Scientist: What strikes me most about this site is an exposed tryptophan on the target's surface, a broad aromatic face for an antibody to work against. The target is a cold-shock protein from Alphaproteobacteria, perhaps only one domain of it, and the binder is an antibody Fv. Here are the sequences.

Target: MASHHPTYRRLTGLLRLNGRSAVLETGDGELIFLVSEDDLAPFQDQQVVAEGQMAGPDRLTLTWIAPASA
Starting design, heavy then light: VH: DVKLQESGGGSVKLGGSLKLSCVVSGFTFSNYWMSWVRQTPEKRLELVAVIRPGEDSTYYPDNVKGRFTISRDNAENTLYLQMSSLKSEDTALYYCARYSPGGTTILYWGQGTSVTVSS VL: DIQLTQSPASLAVSLGQRATISCRASQSLPPSSAKFMHWYQHKPGQPPKLLIKYLSTLQSGVPARFSGSGSGTDFTLNIHPVEEEDTATYYCQHQYGARSTFGGGTKLEIK

Colleague: That tryptophan is the target's W64. Numbers simply run along each chain as shown, not by an antibody scheme. Every pose and every verdict here comes from a structure prediction model; no assay has measured any of it. In the starting model, heavy W33, Y99 and T104 lie against W64, while light K35, F36 and Y54 cover the target's P42 region.

Scientist: The first candidate has two edits in CDR-H1, heavy N31S and W33F. In which direction are they predicted to shift affinity?

Colleague: Sharply downward; affinity likely drops, and the starting design remains the running best. In it, N31 rests on the target's Y8, hydrogen-bonds to Q53, and bonds through its backbone to T63. W33 hydrogen-bonds to E51 and stacks against E51 and W64. Serine is shorter than asparagine, and phenylalanine cannot hydrogen-bond through its side chain. But the model gives no trustworthy pose for the pair, so the contacts don't explain the fall or say which edit matters more.

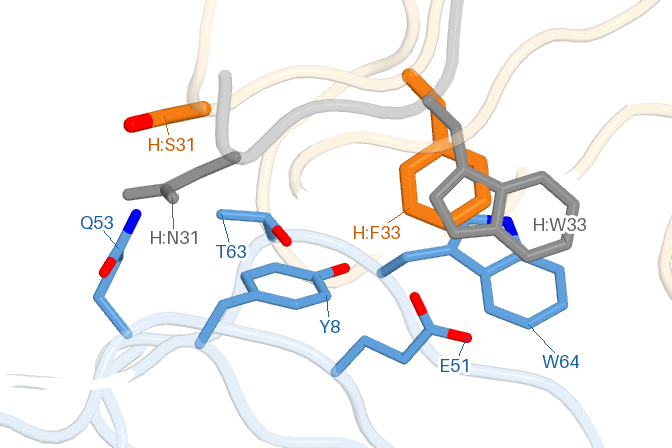
Close-up of heavy W33F and N31S with target residues Y8, E51, Q53, T63 and W64; old side chains are gray, new ones orange and the target's residues blue. In every panel, a dashed line is a polar contact in that particular model; some don't hold up in repeat predictions, and the text doesn't count them.

Scientist: Next, heavy T104K in CDR-H3 with light Y96R in CDR-L3. Is this candidate predicted to be a weaker binder than the running best, or a stronger one?

Colleague: Much weaker, most likely, so neither edit is kept. Heavy T104 sits against the target's W64. Light Y96 covers P67 and A70 and hydrogen-bonds to S69. Both edits bring a positive charge to a largely nonpolar surface, which probably suits it poorly. Again there is no reliable new pose, and the two effects can't be separated.

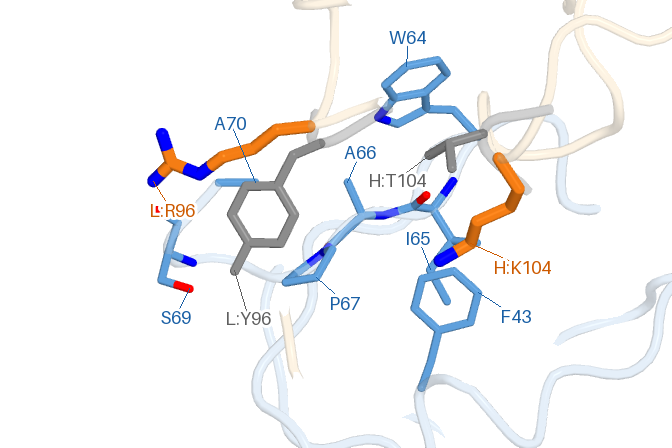
Close-up of light Y96R and heavy T104K, the variant laid onto the earlier design's pose, with target residues F43, W64, I65, A66, P67, S69 and A70.

Scientist: Now heavy E55D, a single edit in CDR-H2. Does the model expect the variant to hold on to the target more tightly?

Colleague: Seemingly yes, by the prediction, and D55 joins the running best. The contacts don't explain it: neither the glutamate nor the aspartate touches the target steadily. The edit keeps the negative charge and shortens the side chain, and the model offers nothing firmer than that.

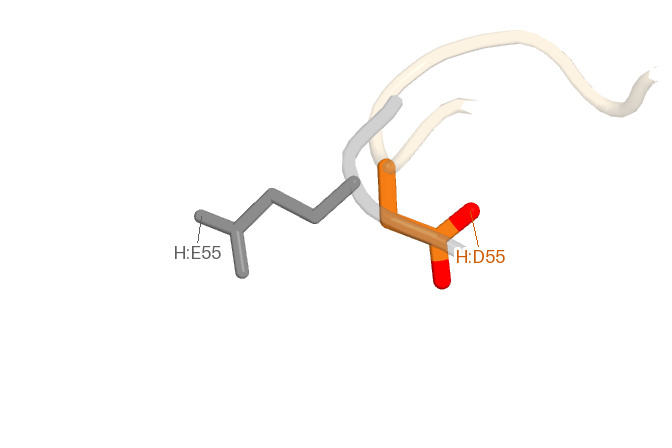
Close-up of heavy E55D, with no target residue close enough to be drawn.

Scientist: On that background comes heavy G102P, in CDR-H3. How's predicted binding affected?

Colleague: Positively, the model suggests, and P102 is carried forward. G102 only grazes the target's S36, D38, L40, L62 and I65. P102 settles against the first four and forms a backbone-to-backbone hydrogen bond with I65. Its neighbor, heavy P101, now also touches T63. The likely reason is that proline offers nonpolar surface where glycine has no side chain.

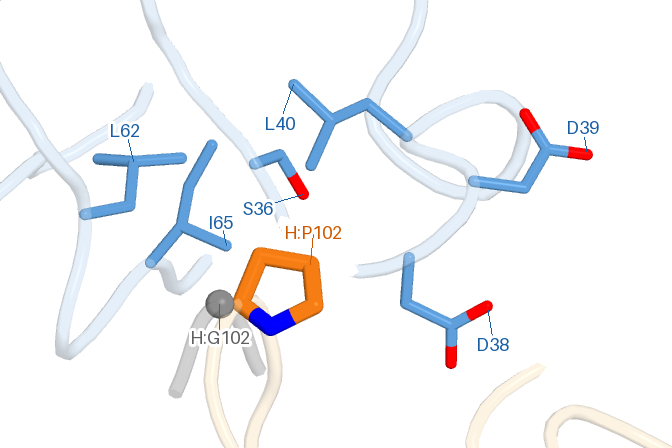
Close-up of heavy G102P with target residues S36, D38, D39, L40, L62 and I65.

Scientist: The next candidate pairs heavy P101L with light A98D, in the two CDR3 loops. Which direction for predicted affinity?

Colleague: Downward, and steeply; affinity likely drops, so the running best stands. P101 rests on the target's T63. L101 instead leans on E37, with backbone hydrogen bonds to S36, E37 and D38. Heavy W33, P53 and P102 gain contact with T63, while N31 loses Y8, Q53 and T63. Light A98 grazes W64, and D98 has no steady contact. The contacts don't settle the cause, and the edits came together, but the added hydrogen bonds evidently don't rescue the prediction.

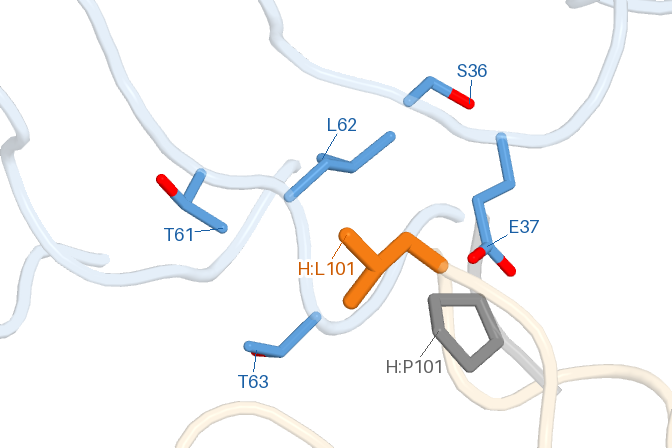
Close-up of heavy P101L with target residues S36, E37, T61, L62 and T63.

Scientist: Light F36I, in CDR-L1, comes alone. Is it predicted weaker than the running best, or stronger?

Colleague: Far weaker, most likely, and F36 stays. Both side chains lie against the target's F43 and P67, so the contact list at this position hardly moves. Around it, light Y96 loses P67 and its hydrogen bond to S69, heavy R52 leaves R10, and light Q95 picks up W64. Isoleucine is nonpolar but not aromatic, so the missing ring is a plausible reason.

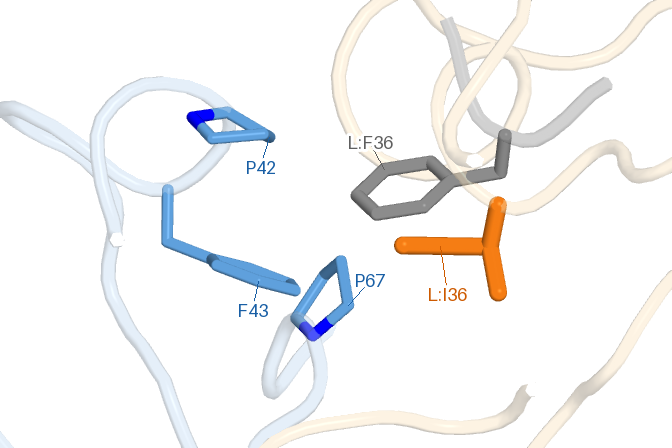
Close-up of light F36I with target residues P42, F43 and P67.

Scientist: Now heavy W33G in CDR-H1 with heavy P101R in CDR-H3. Is this candidate expected to hold on more tightly?

Colleague: Seemingly yes, with a large predicted gain, and both edits enter the running best. W33 had its hydrogen bond to the target's E51 and its packing on E51 and W64; G33 merely brushes W64. R101 keeps T63, adds E37, and forms a salt bridge with it. N31 gives up Y8, Q53 and T63, yet heavy R52 now lies on W64 and P53 on T63. D55 sits near E51, a like charge. Removing the bulky tryptophan may make room for R52, but the pair can't be credited separately.

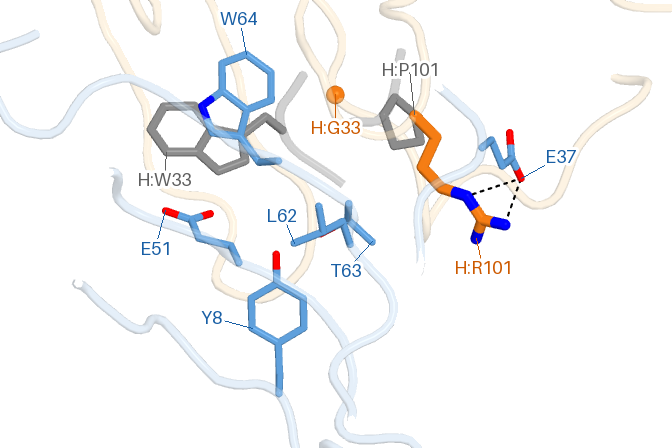
Close-up of heavy P101R and W33G with target residues Y8, E37, E51, L62, T63 and W64.

Scientist: Heavy R101M changes that new arginine by itself. How's predicted binding affected?

Colleague: It isn't, really; predicted affinity is about level, and R101 stays. M101 still packs on the target's E37 and T63 but has no charge for the salt bridge. P102 also loses S36. The salt bridge therefore seems to add little to this prediction, and the long side chain's packing may be enough.

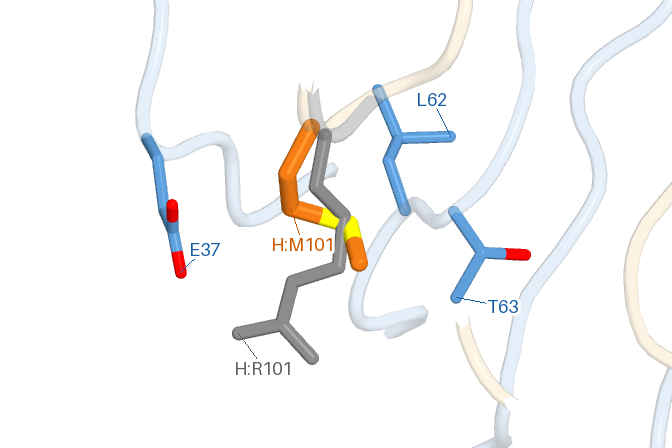
Close-up of heavy R101M with target residues E37, L62 and T63.

Scientist: Next, heavy G103N in CDR-H3 together with light F36M in CDR-L1. Which way does predicted affinity move?

Colleague: Downward; affinity likely drops, and neither edit is adopted. G103 pairs backbone to backbone with the target's T63. N103 trades that for packing on W64 and a side-chain hydrogen bond to the backbone of I65. Light F36 covers P42, F43 and P67; M36 keeps the first two. Losing the aromatic ring at light 36 may again hurt, though N103 could share the blame.

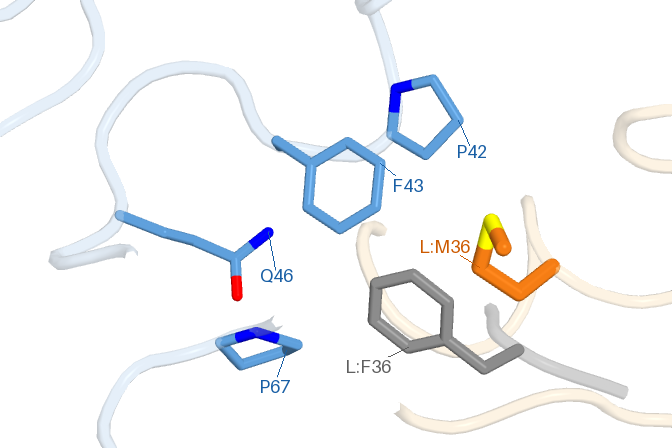
Close-up of light F36M with target residues P42, F43, Q46 and P67.

Scientist: Then heavy G103A with light G97T, in CDR-H3 and CDR-L3. Is the pair predicted weaker or stronger than the running best?

Colleague: Weaker, most likely, so both glycines remain. A103 loses the backbone pairing with the target's T63 and packs on D38 and F43. Light G97 skims W64, A66, P67 and A70, while T97 settles on P67. Nearby, R101 leaves E37, and light Y96 swaps its hydrogen bond from S69 to Q46. Both new side chains are larger than glycine's and may disturb a close fit, but the edits aren't separated.

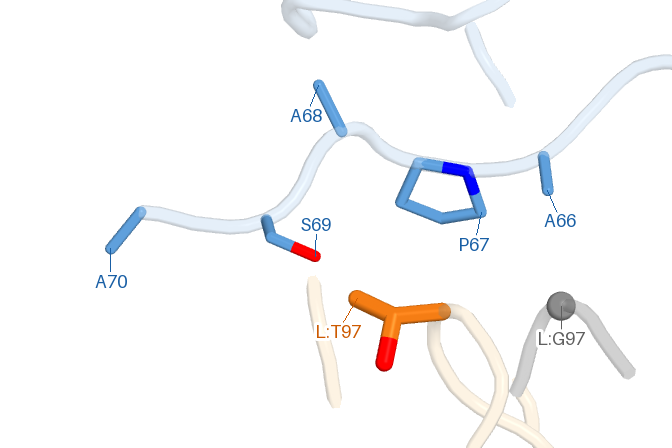
Close-up of light G97T with target residues A66, P67, A68, S69 and A70.

Scientist: Heavy Y99R and R101D now change CDR-H3 together. Does the model expect this candidate to hold on more tightly?

Colleague: Seemingly not; its predicted grip loosens badly, and the running best stands. R99 still packs on the target's W64, as Y99 does. D101, however, replaces the salt bridge to E37 with a like charge nearby. P102 loses S36 and T63, and G103 loses its backbone bond to T63. Repulsion between D101 and E37 is a likely contributor, though R99 can't be cleared.

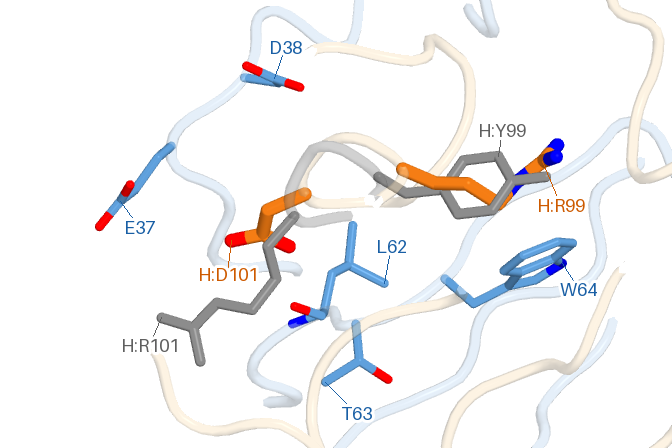
Close-up of heavy R101D and Y99R with target residues E37, D38, L62, T63 and W64.

Scientist: What about heavy R101K with heavy G103A? How's predicted binding affected?

Colleague: It isn't, really, according to the model, and the running best is unchanged. K101 keeps R101's packing on the target's E37 and T63 and its salt bridge to E37. A103 retains the backbone pairing with T63 and adds W64, while Y99 comes off W64. Lysine carries the same charge as arginine, which probably helps keep the result level.

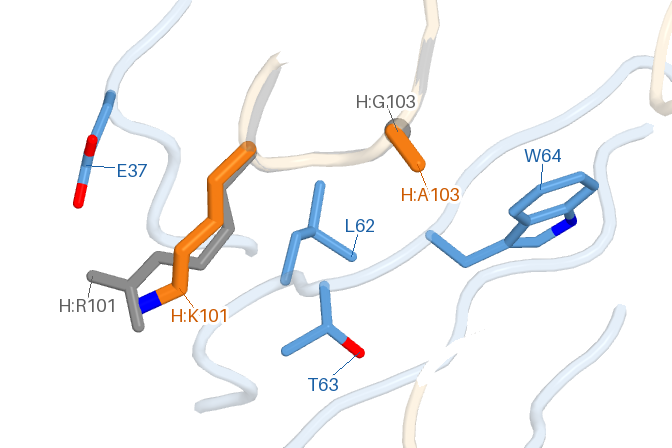
Close-up of heavy R101K and G103A with target residues E37, L62, T63 and W64.

Scientist: Heavy G33H puts a side chain back at that CDR-H1 position, with no other edit. Which direction for predicted affinity?

Colleague: Downward, by a lot; affinity likely drops, and G33 stays. H33 gains a hydrogen bond to the target's E51 and packs on W64, where G33 only brushes it. Yet R52 loses W64, and R101 loses E37. The histidine probably takes up space that R52 was using, and its own contacts don't make up for that in the prediction.

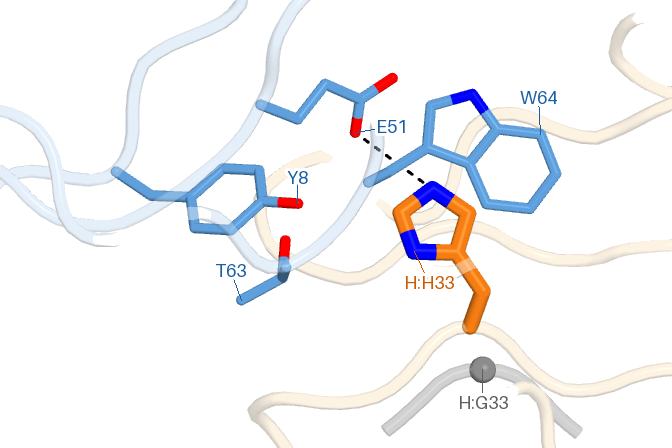
Close-up of heavy G33H with target residues Y8, E51, T63 and W64.

Scientist: And heavy P102R, also a lone edit? Predicted weaker or stronger?

Colleague: Much weaker, most likely, so P102 is kept. P102 nestles among the target's S36, L62, T63, W64 and I65. R102 makes more hydrogen bonds, to S36, L62 and I65, but loses the packing on T63, W64 and I65. R101 also comes away from E37 and T63. A charged side chain is probably a poor swap for proline on this mostly nonpolar patch.

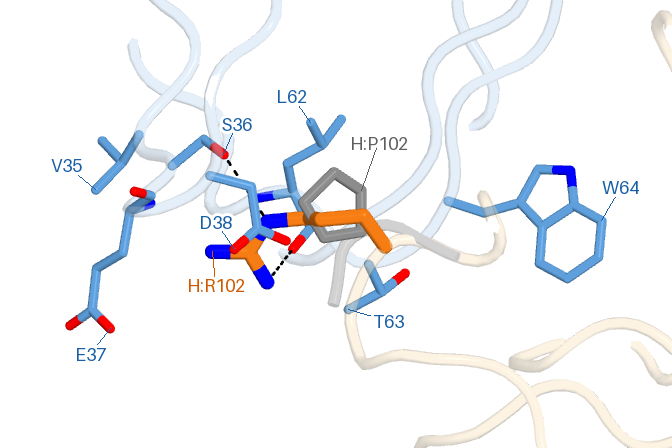
Close-up of heavy P102R with target residues V35, S36, E37, D38, L62, T63 and W64.

Scientist: Light Y54F in CDR-L2 comes with light S100A in CDR-L3. Is the variant expected to hold on more tightly?

Colleague: Seemingly yes, the model predicts, and both edits are carried forward. Y54 and F54 each pack on the target's P42, and position 100 has no steady contact either way. Phenylalanine lacks tyrosine's hydroxyl, which may suit nonpolar P42 slightly better, but the contacts barely explain the gain and don't divide the credit.

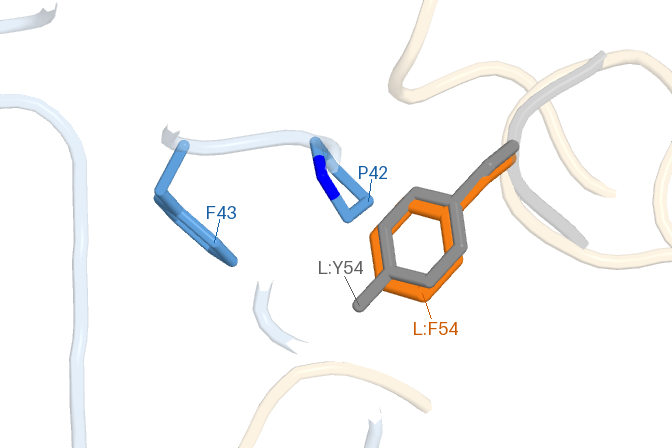
Close-up of light Y54F with target residues P42 and F43.

Scientist: So where does the running best end up?

Colleague: This is the overall best, predicted to bind far more strongly than the start. It carries heavy W33G, E55D, P101R and G102P, and light Y54F and S100A.

Final design, heavy then light: VH: DVKLQESGGGSVKLGGSLKLSCVVSGFTFSNYGMSWVRQTPEKRLELVAVIRPGDDSTYYPDNVKGRFTISRDNAENTLYLQMSSLKSEDTALYYCARYSRPGTTILYWGQGTSVTVSS VL: DIQLTQSPASLAVSLGQRATISCRASQSLPPSSAKFMHWYQHKPGQPPKLLIKFLSTLQSGVPARFSGSGSGTDFTLNIHPVEEEDTATYYCQHQYGARATFGGGTKLEIK

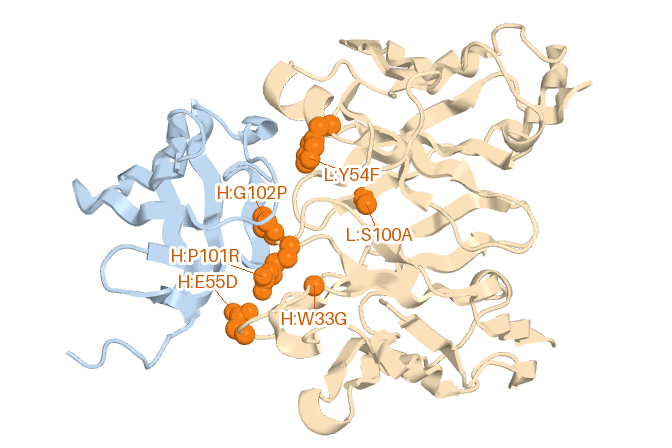
The whole final complex, with the target pale blue, the binder pale orange, and the side chains that differ from the start shown as orange spheres.

Scientist: What, then, does this target want from a binder?

Colleague: Around the target's W64, the predictions favor heavy Y99 and P102 packing close, with R52 alongside. Heavy 33 seems best kept small: histidine alone is costly, and phenylalanine fails in company with N31S. Heavy 102 wants compact, nonpolar proline, not arginine. Heavy 101 favors a long side chain that reaches E37 and T63; arginine, lysine and methionine all serve, while aspartate looks risky beside E37. Glycine is the safe choice at heavy 103, though alanine is tolerated alongside K101.

At heavy 55, aspartate is favored over glutamate; in the final model it forms a salt bridge with the target's R10, and R52 forms one with E51. On the light chain, keep an aromatic at 36 against F43 and P67, and tyrosine at 96 over P67, S69 and A70. Phenylalanine suits 54, against P42, though its gain came with S100A. Above all, don't count hydrogen bonds alone: H33 and R102 both gain some, and both are predicted to bind far worse.